# A nanobody interface with secondary thiamine-phosphate synthase

Target, a bacterial secondary thiamine-phosphate synthase: MKTFQTLLKITTPKRGTYSITDKIEQCVKESGIQSGLCHVFCQHTSASLIITENADPTVREDIEYWMQKTILDGDPAYRHNYEGDDDMSGHIRSMITQSSQTLPVSNNRLNLGTWQGIFLYEHRTGRFERRLVVTTQGA

Starting nanobody, numbered sequentially along the chain: QLQLVESGGGLVQAGGSLRLSCTASGSFLDAGWFRQGPGKEREFVAFIRSYNGNTYYADSVKGRFTISRDNAKNTLYLQMNSLKSEDTAVYYCAADDHDGDTTGAVWGKGTRVTVSS

All structures and binding changes described here were computed predictions, not measurements.

## The aromatic contacts and the CDR3 loop

The first variant was F47K/Y51V. Binder F47 rested against target N54, A55 and W115, while binder Y51 lay on target T21, D22, E25 and L110 and hydrogen-bonded to D22, R109 and L110. In this variant, the predicted hold on the target was far weaker, so the starting design remained the reference. No reliable pose emerged. Lost aromatic packing was a plausible cause, but neither replacement could be blamed alone.

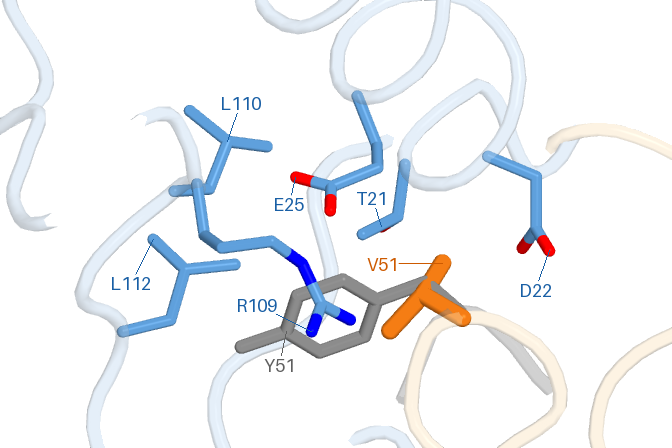
Y51V laid onto the earlier pose near target T21, D22, E25 and L110, with the old side chain gray, the new one orange and target residues blue. Here and below, any dashes link polar atoms that lie close in one sampled model; the text goes by what most predictions agree on, which may be fewer bonds.

T103S removed a methyl group from a binder residue that touched target K14, G16 and Y18 and hydrogen-bonded to the T17 backbone. Its computed effect on binding was favorable, and the variant became the reference. Serine kept the packing but bonded to the backbone of target R15 instead, perhaps because the unbranched side chain could orient its hydroxyl more freely.

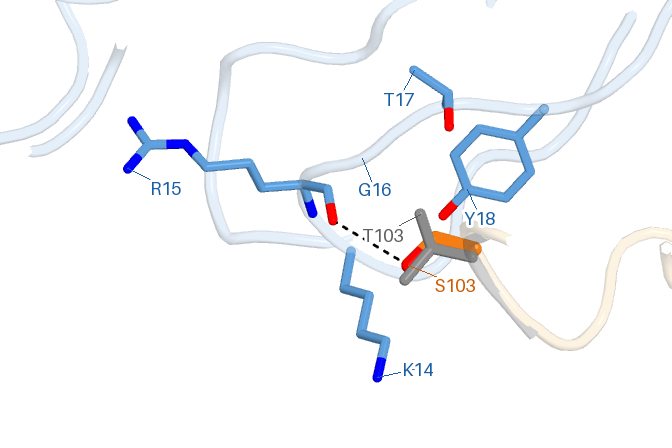
T103S beside target K14, R15, G16, T17 and Y18.

In D101F/S103R, the new serine was replaced together with binder D101, which only grazed target P13. Modelled binding was greatly diminished, and the variant could not be placed with confidence. Arginine may have been too large for the serine's site against the target backbone, although the phenylalanine could also have contributed.

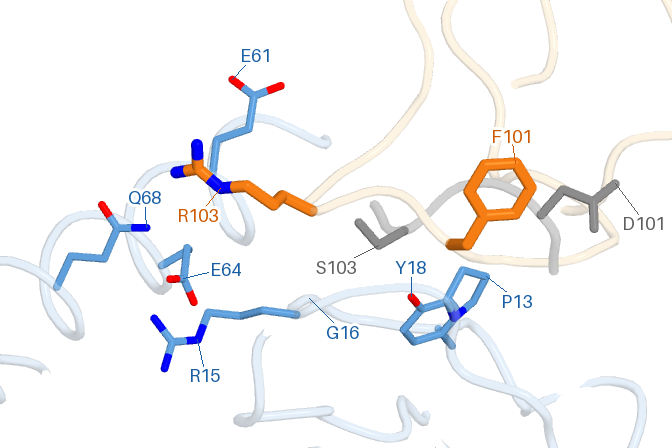
D101F/S103R laid onto the earlier pose near target P13, R15, Y18, E61 and E64.

D96E lengthened a binder side chain that sat against target S19 and formed a salt bridge with R60. Predicted affinity turned out much lower. Glutamate kept the salt bridge but left S19. Elsewhere, binder Y51 lost its bond to the target L110 backbone, and binder A94 lost contact with target P57. Since the charge was unchanged, the extra methylene probably nudged the binder out of position.

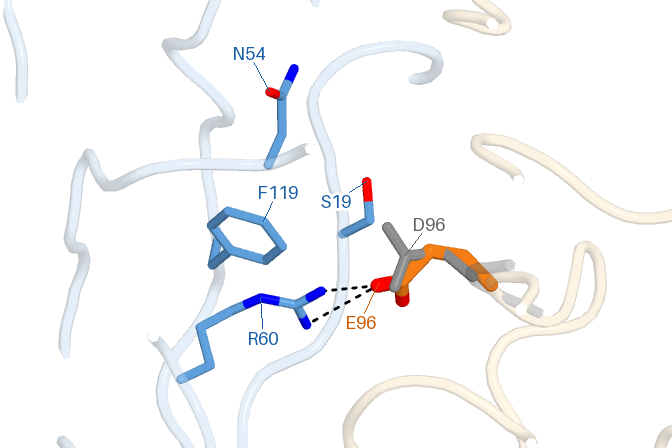
D96E with target S19, N54, R60 and F119.

T102R changed a binder residue that only brushed target Y18. In the screen, it was predicted to weaken binding. Arginine made an equally faint contact, with target T17, so the contacts did not explain the loss.

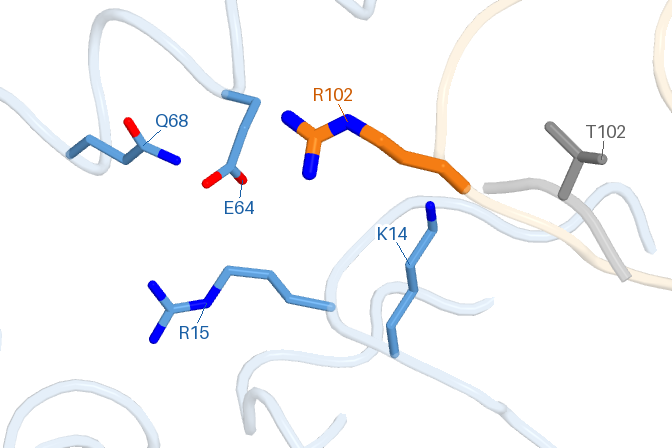
T102R, with the old binder laid onto the new pose, near target K14, R15, E64 and Q68.

## The surfaces around target W115 and D22

F47N removed the binder ring that covered target N54, A55 and W115. The variant's modelled hold on the target was far weaker, with no dependable pose. A small polar amide presumably could not replace the broad nonpolar face that phenylalanine offered the tryptophan. This suggested that F47K had also contributed to the first variant's loss.

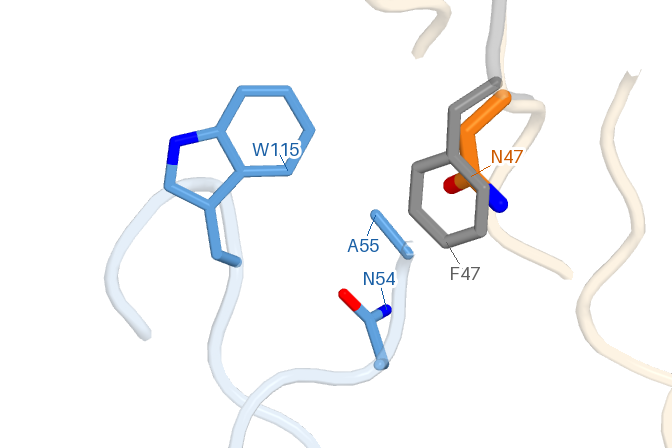
F47N with target N54, A55 and W115.

L29R put a positive charge where the binder's leucine leaned on target D22. The predicted effect was strongly unfavorable, and the bound arrangement became uncertain. An acidic neighbor does not guarantee a salt bridge: arginine may have lacked room, or been repelled by nearby target K23.

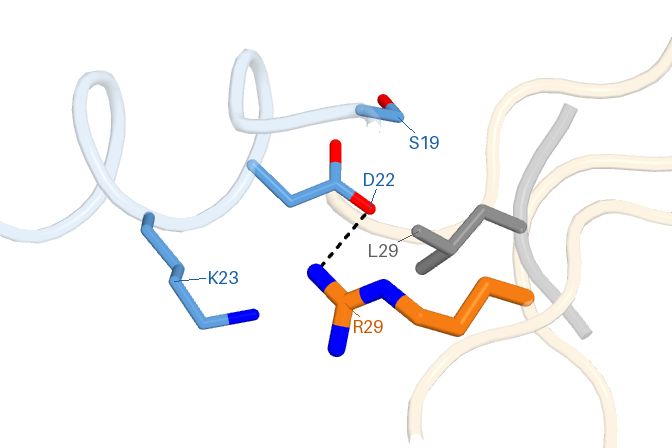
L29R with target S19, D22 and K23.

Y56S trimmed a binder ring lying against target T114 and W115. Computed binding was essentially unaffected, and the reference kept its tyrosine. Serine still touched W115 but no longer T114, suggesting that this ring mattered much less than that of binder F47, even though both met the same tryptophan.

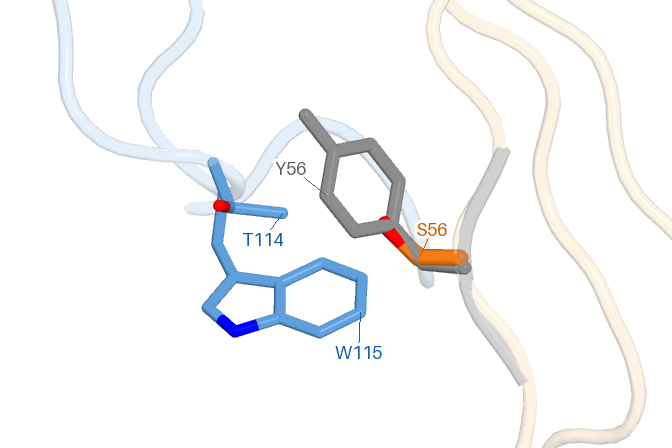
Y56S with target T114 and W115.

R49K altered the binder arginine that hydrogen-bonded to the backbone of target G113, T114 and Q116. Predicted affinity came out lower. Lysine touched and bonded to T114 alone, and binder Y51 lost its hydrogen bonds to target D22 and L110. Arginine's flat guanidinium group can reach several backbone carbonyls at once, an arrangement that lysine probably could not match despite having the same charge.

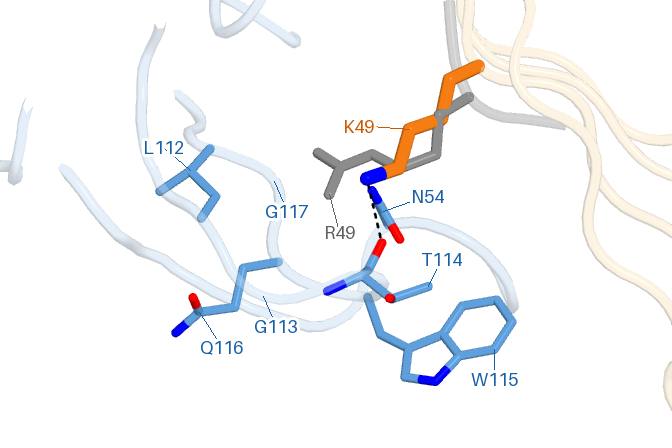
R49K beside target G113, T114, W115 and Q116.

Y51T/H98K changed binder Y51, which lay on target T21, D22 and E25 and bonded to D22 and L110, along with binder H98, which hardly reached target K23. The pair was predicted to strengthen binding and joined T103S in the reference. Threonine kept the packing and exchanged the tyrosine's hydrogen bonds for one from its own backbone to target R109, while lysine still only grazed K23. Binder R42 lost its links to target D56 and T58, and binder R49 its bond to target G113. These contacts offered no clear reason for the gain.

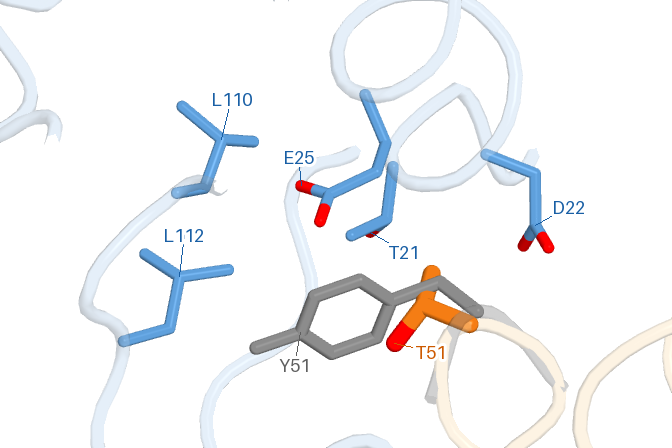
Y51T with target T21, D22, E25, L110 and L112.

T51Y then restored the ring where threonine met target T21, D22, E25 and R109, leaving binder K98 in place. The predicted hold on the target was about the same, so the reference kept T51. Tyrosine retained those contacts and added a backbone bond to target D22, and binder R49 regained target G113. With either residue serving at position 51, H98K was the likelier source of the preceding gain.

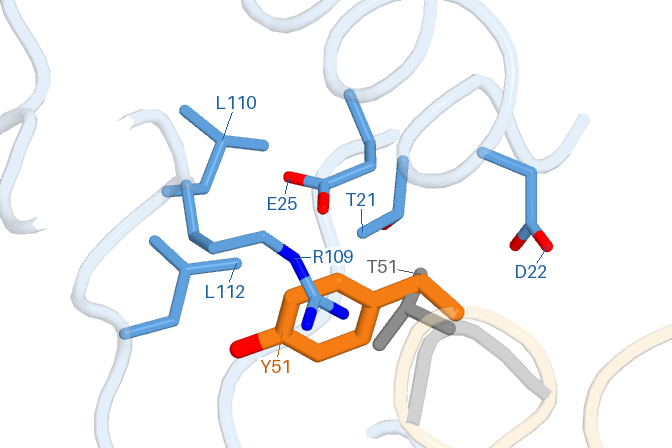
T51Y with target T21, D22, E25, R109 and L110.

R49T/Y56F replaced binder R49, bonded to the backbone of target T114 and Q116, and binder Y56, resting on target T114 and W115. The computed effect was highly unfavorable. Phenylalanine kept the tyrosine's contacts, but threonine found no lasting partner. Binder D30, T51 and A94 also lost contacts with target N54, T21 and P57, respectively. Removing the arginine was the more plausible cause, though neither replacement was tried alone.

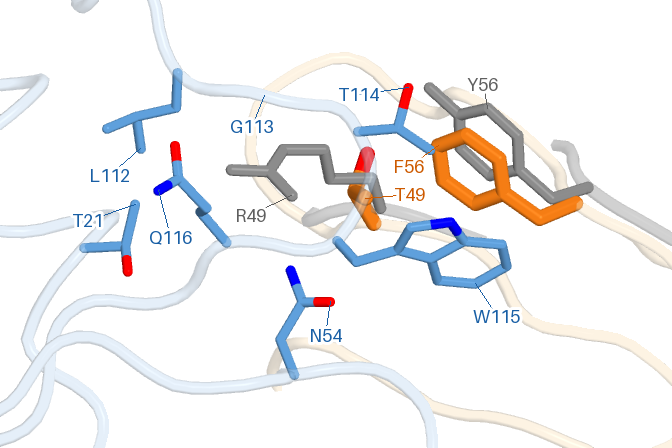
R49T/Y56F with target N54, G113, T114, W115 and Q116.

## CDR1 and the polar contacts near target N54

D30T removed a binder carboxylate that hydrogen-bonded to target N54 but sat close to the like charge of target D22. Modelled binding was sharply diminished, and no trustworthy pose was found. Any relief from repulsion was apparently outweighed, perhaps by disruption of the N54 bond.

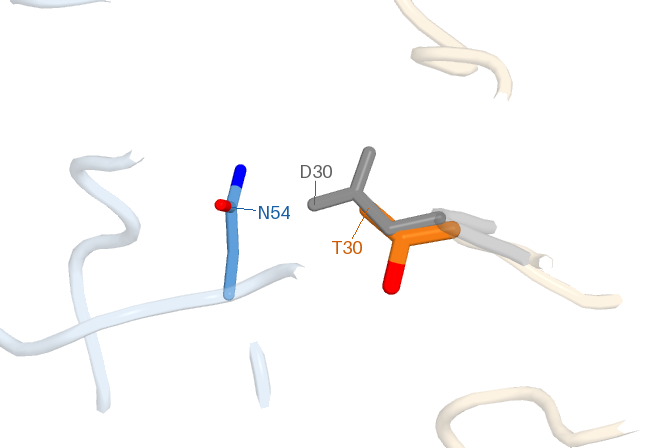
D30T laid onto the earlier pose beside target N54.

L29S shrank the binder leucine that rested on target D22. Predicted affinity turned out higher, and this variant became the reference. Serine only skimmed target S19 and D22, but binder D30, K98 and D101 gained packing against target N54, D22 and P13, respectively. Binder D30 also escaped its close approach to target D22, while binder S103 lost contact with target G16. A small residue here probably let its neighbors settle better, which would also fit the loss with bulky arginine.

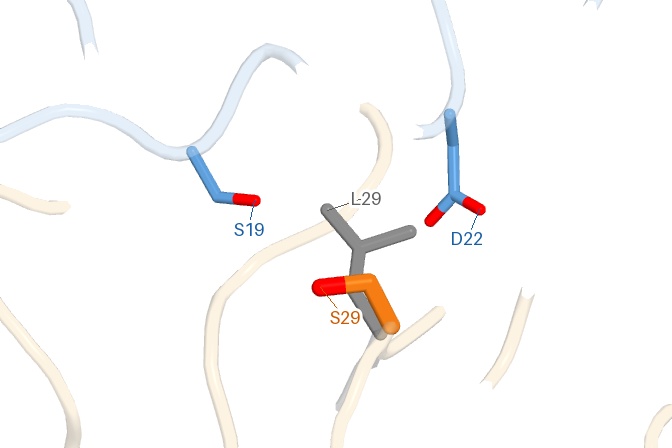
L29S with target S19 and D22.

D30L replaced the binder aspartate that now both pressed against and hydrogen-bonded to target N54. It was predicted to weaken binding greatly, leaving the pose unresolved. Leucine's side chain can pack but cannot hydrogen-bond. Together with D30T, this suggested that the site needed aspartate's particular shape and polarity.

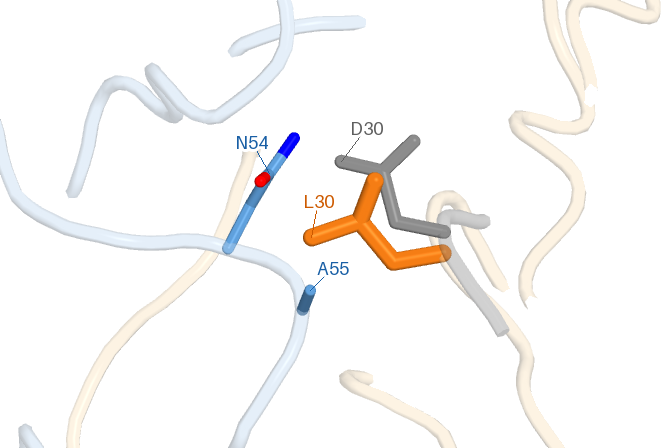
D30L laid onto the earlier pose beside target N54 and A55.

D96E/D101Y changed binder D96, still engaged with target S19 and R60, and binder D101, now against target P13. The variant's computed hold on the target was far weaker. Glutamate kept both partners this time, but tyrosine scarcely met P13, and binder D30 and K98 lost their packing on target N54 and D22. The earlier loss with D96E alone made the longer acid a likely cause, while the tyrosine's share remained unknown.

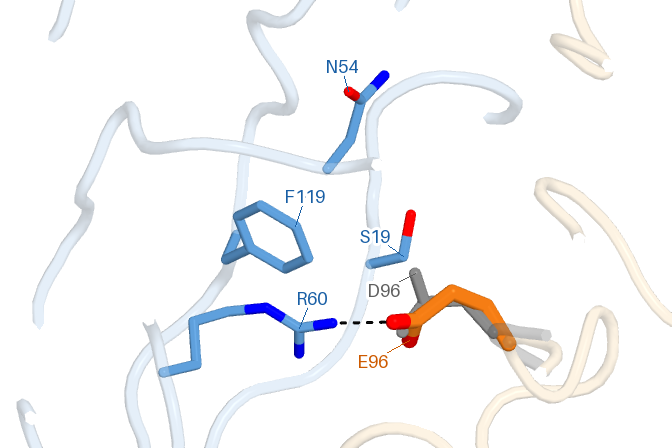
D96E among target S19, N54, R60 and F119.

R49G deleted the binder side chain that bonded to the backbone of target T114 and Q116. Its predicted effect was unfavorable, and the reference stood. Glycine made no persistent contact with the target. As with lysine and threonine, the loss probably reflected the missing reach of arginine across the target backbone.

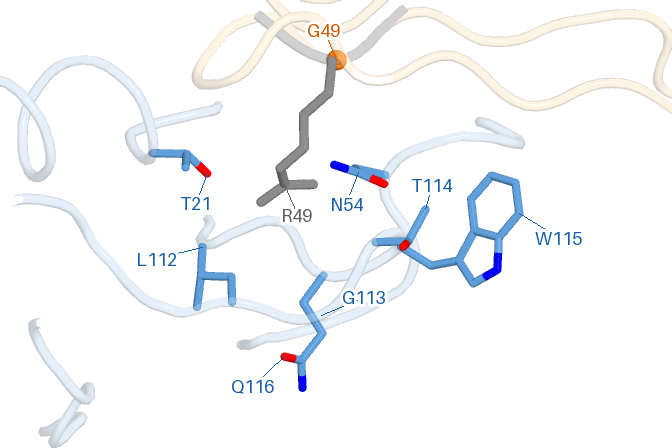
R49G beside target G113, T114, W115 and Q116.

## The interface as a whole

The best design carried L29S/Y51T/H98K/T103S. It was predicted to bind far better than the start, with a confidently modelled interface.

Final sequence: QLQLVESGGGLVQAGGSLRLSCTASGSFSDAGWFRQGPGKEREFVAFIRSTNGNTYYADSVKGRFTISRDNAKNTLYLQMNSLKSEDTAVYYCAADDKDGDTSGAVWGKGTRVTVSS

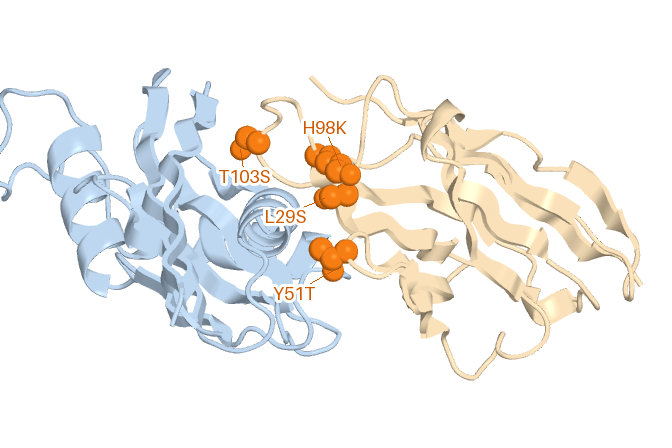
The whole final complex, with the target pale blue, the binder pale orange and side chains that differ from the start as orange spheres.

The predictions favored a binder anchored by an aromatic F47 against target W115, R49 reaching the backbone of target T114 and Q116, D30 bonded to target N54, and a short acidic D96 paired with target R60. Binder F34, A94, A105 and W107 gathered around target P57, and binder S50 and G104 bonded to target D22 and T17, but these positions were never varied.

Around the anchors, the predictions favored small serines at binder positions 29 and 103, and probably lysine at 98. Position 51 accepted threonine or tyrosine, and position 56 tyrosine or serine. They disfavored arginine at 29 or 102, bulky residues at 101 and 103 together, and every replacement tried at the anchors, even those that kept the charge.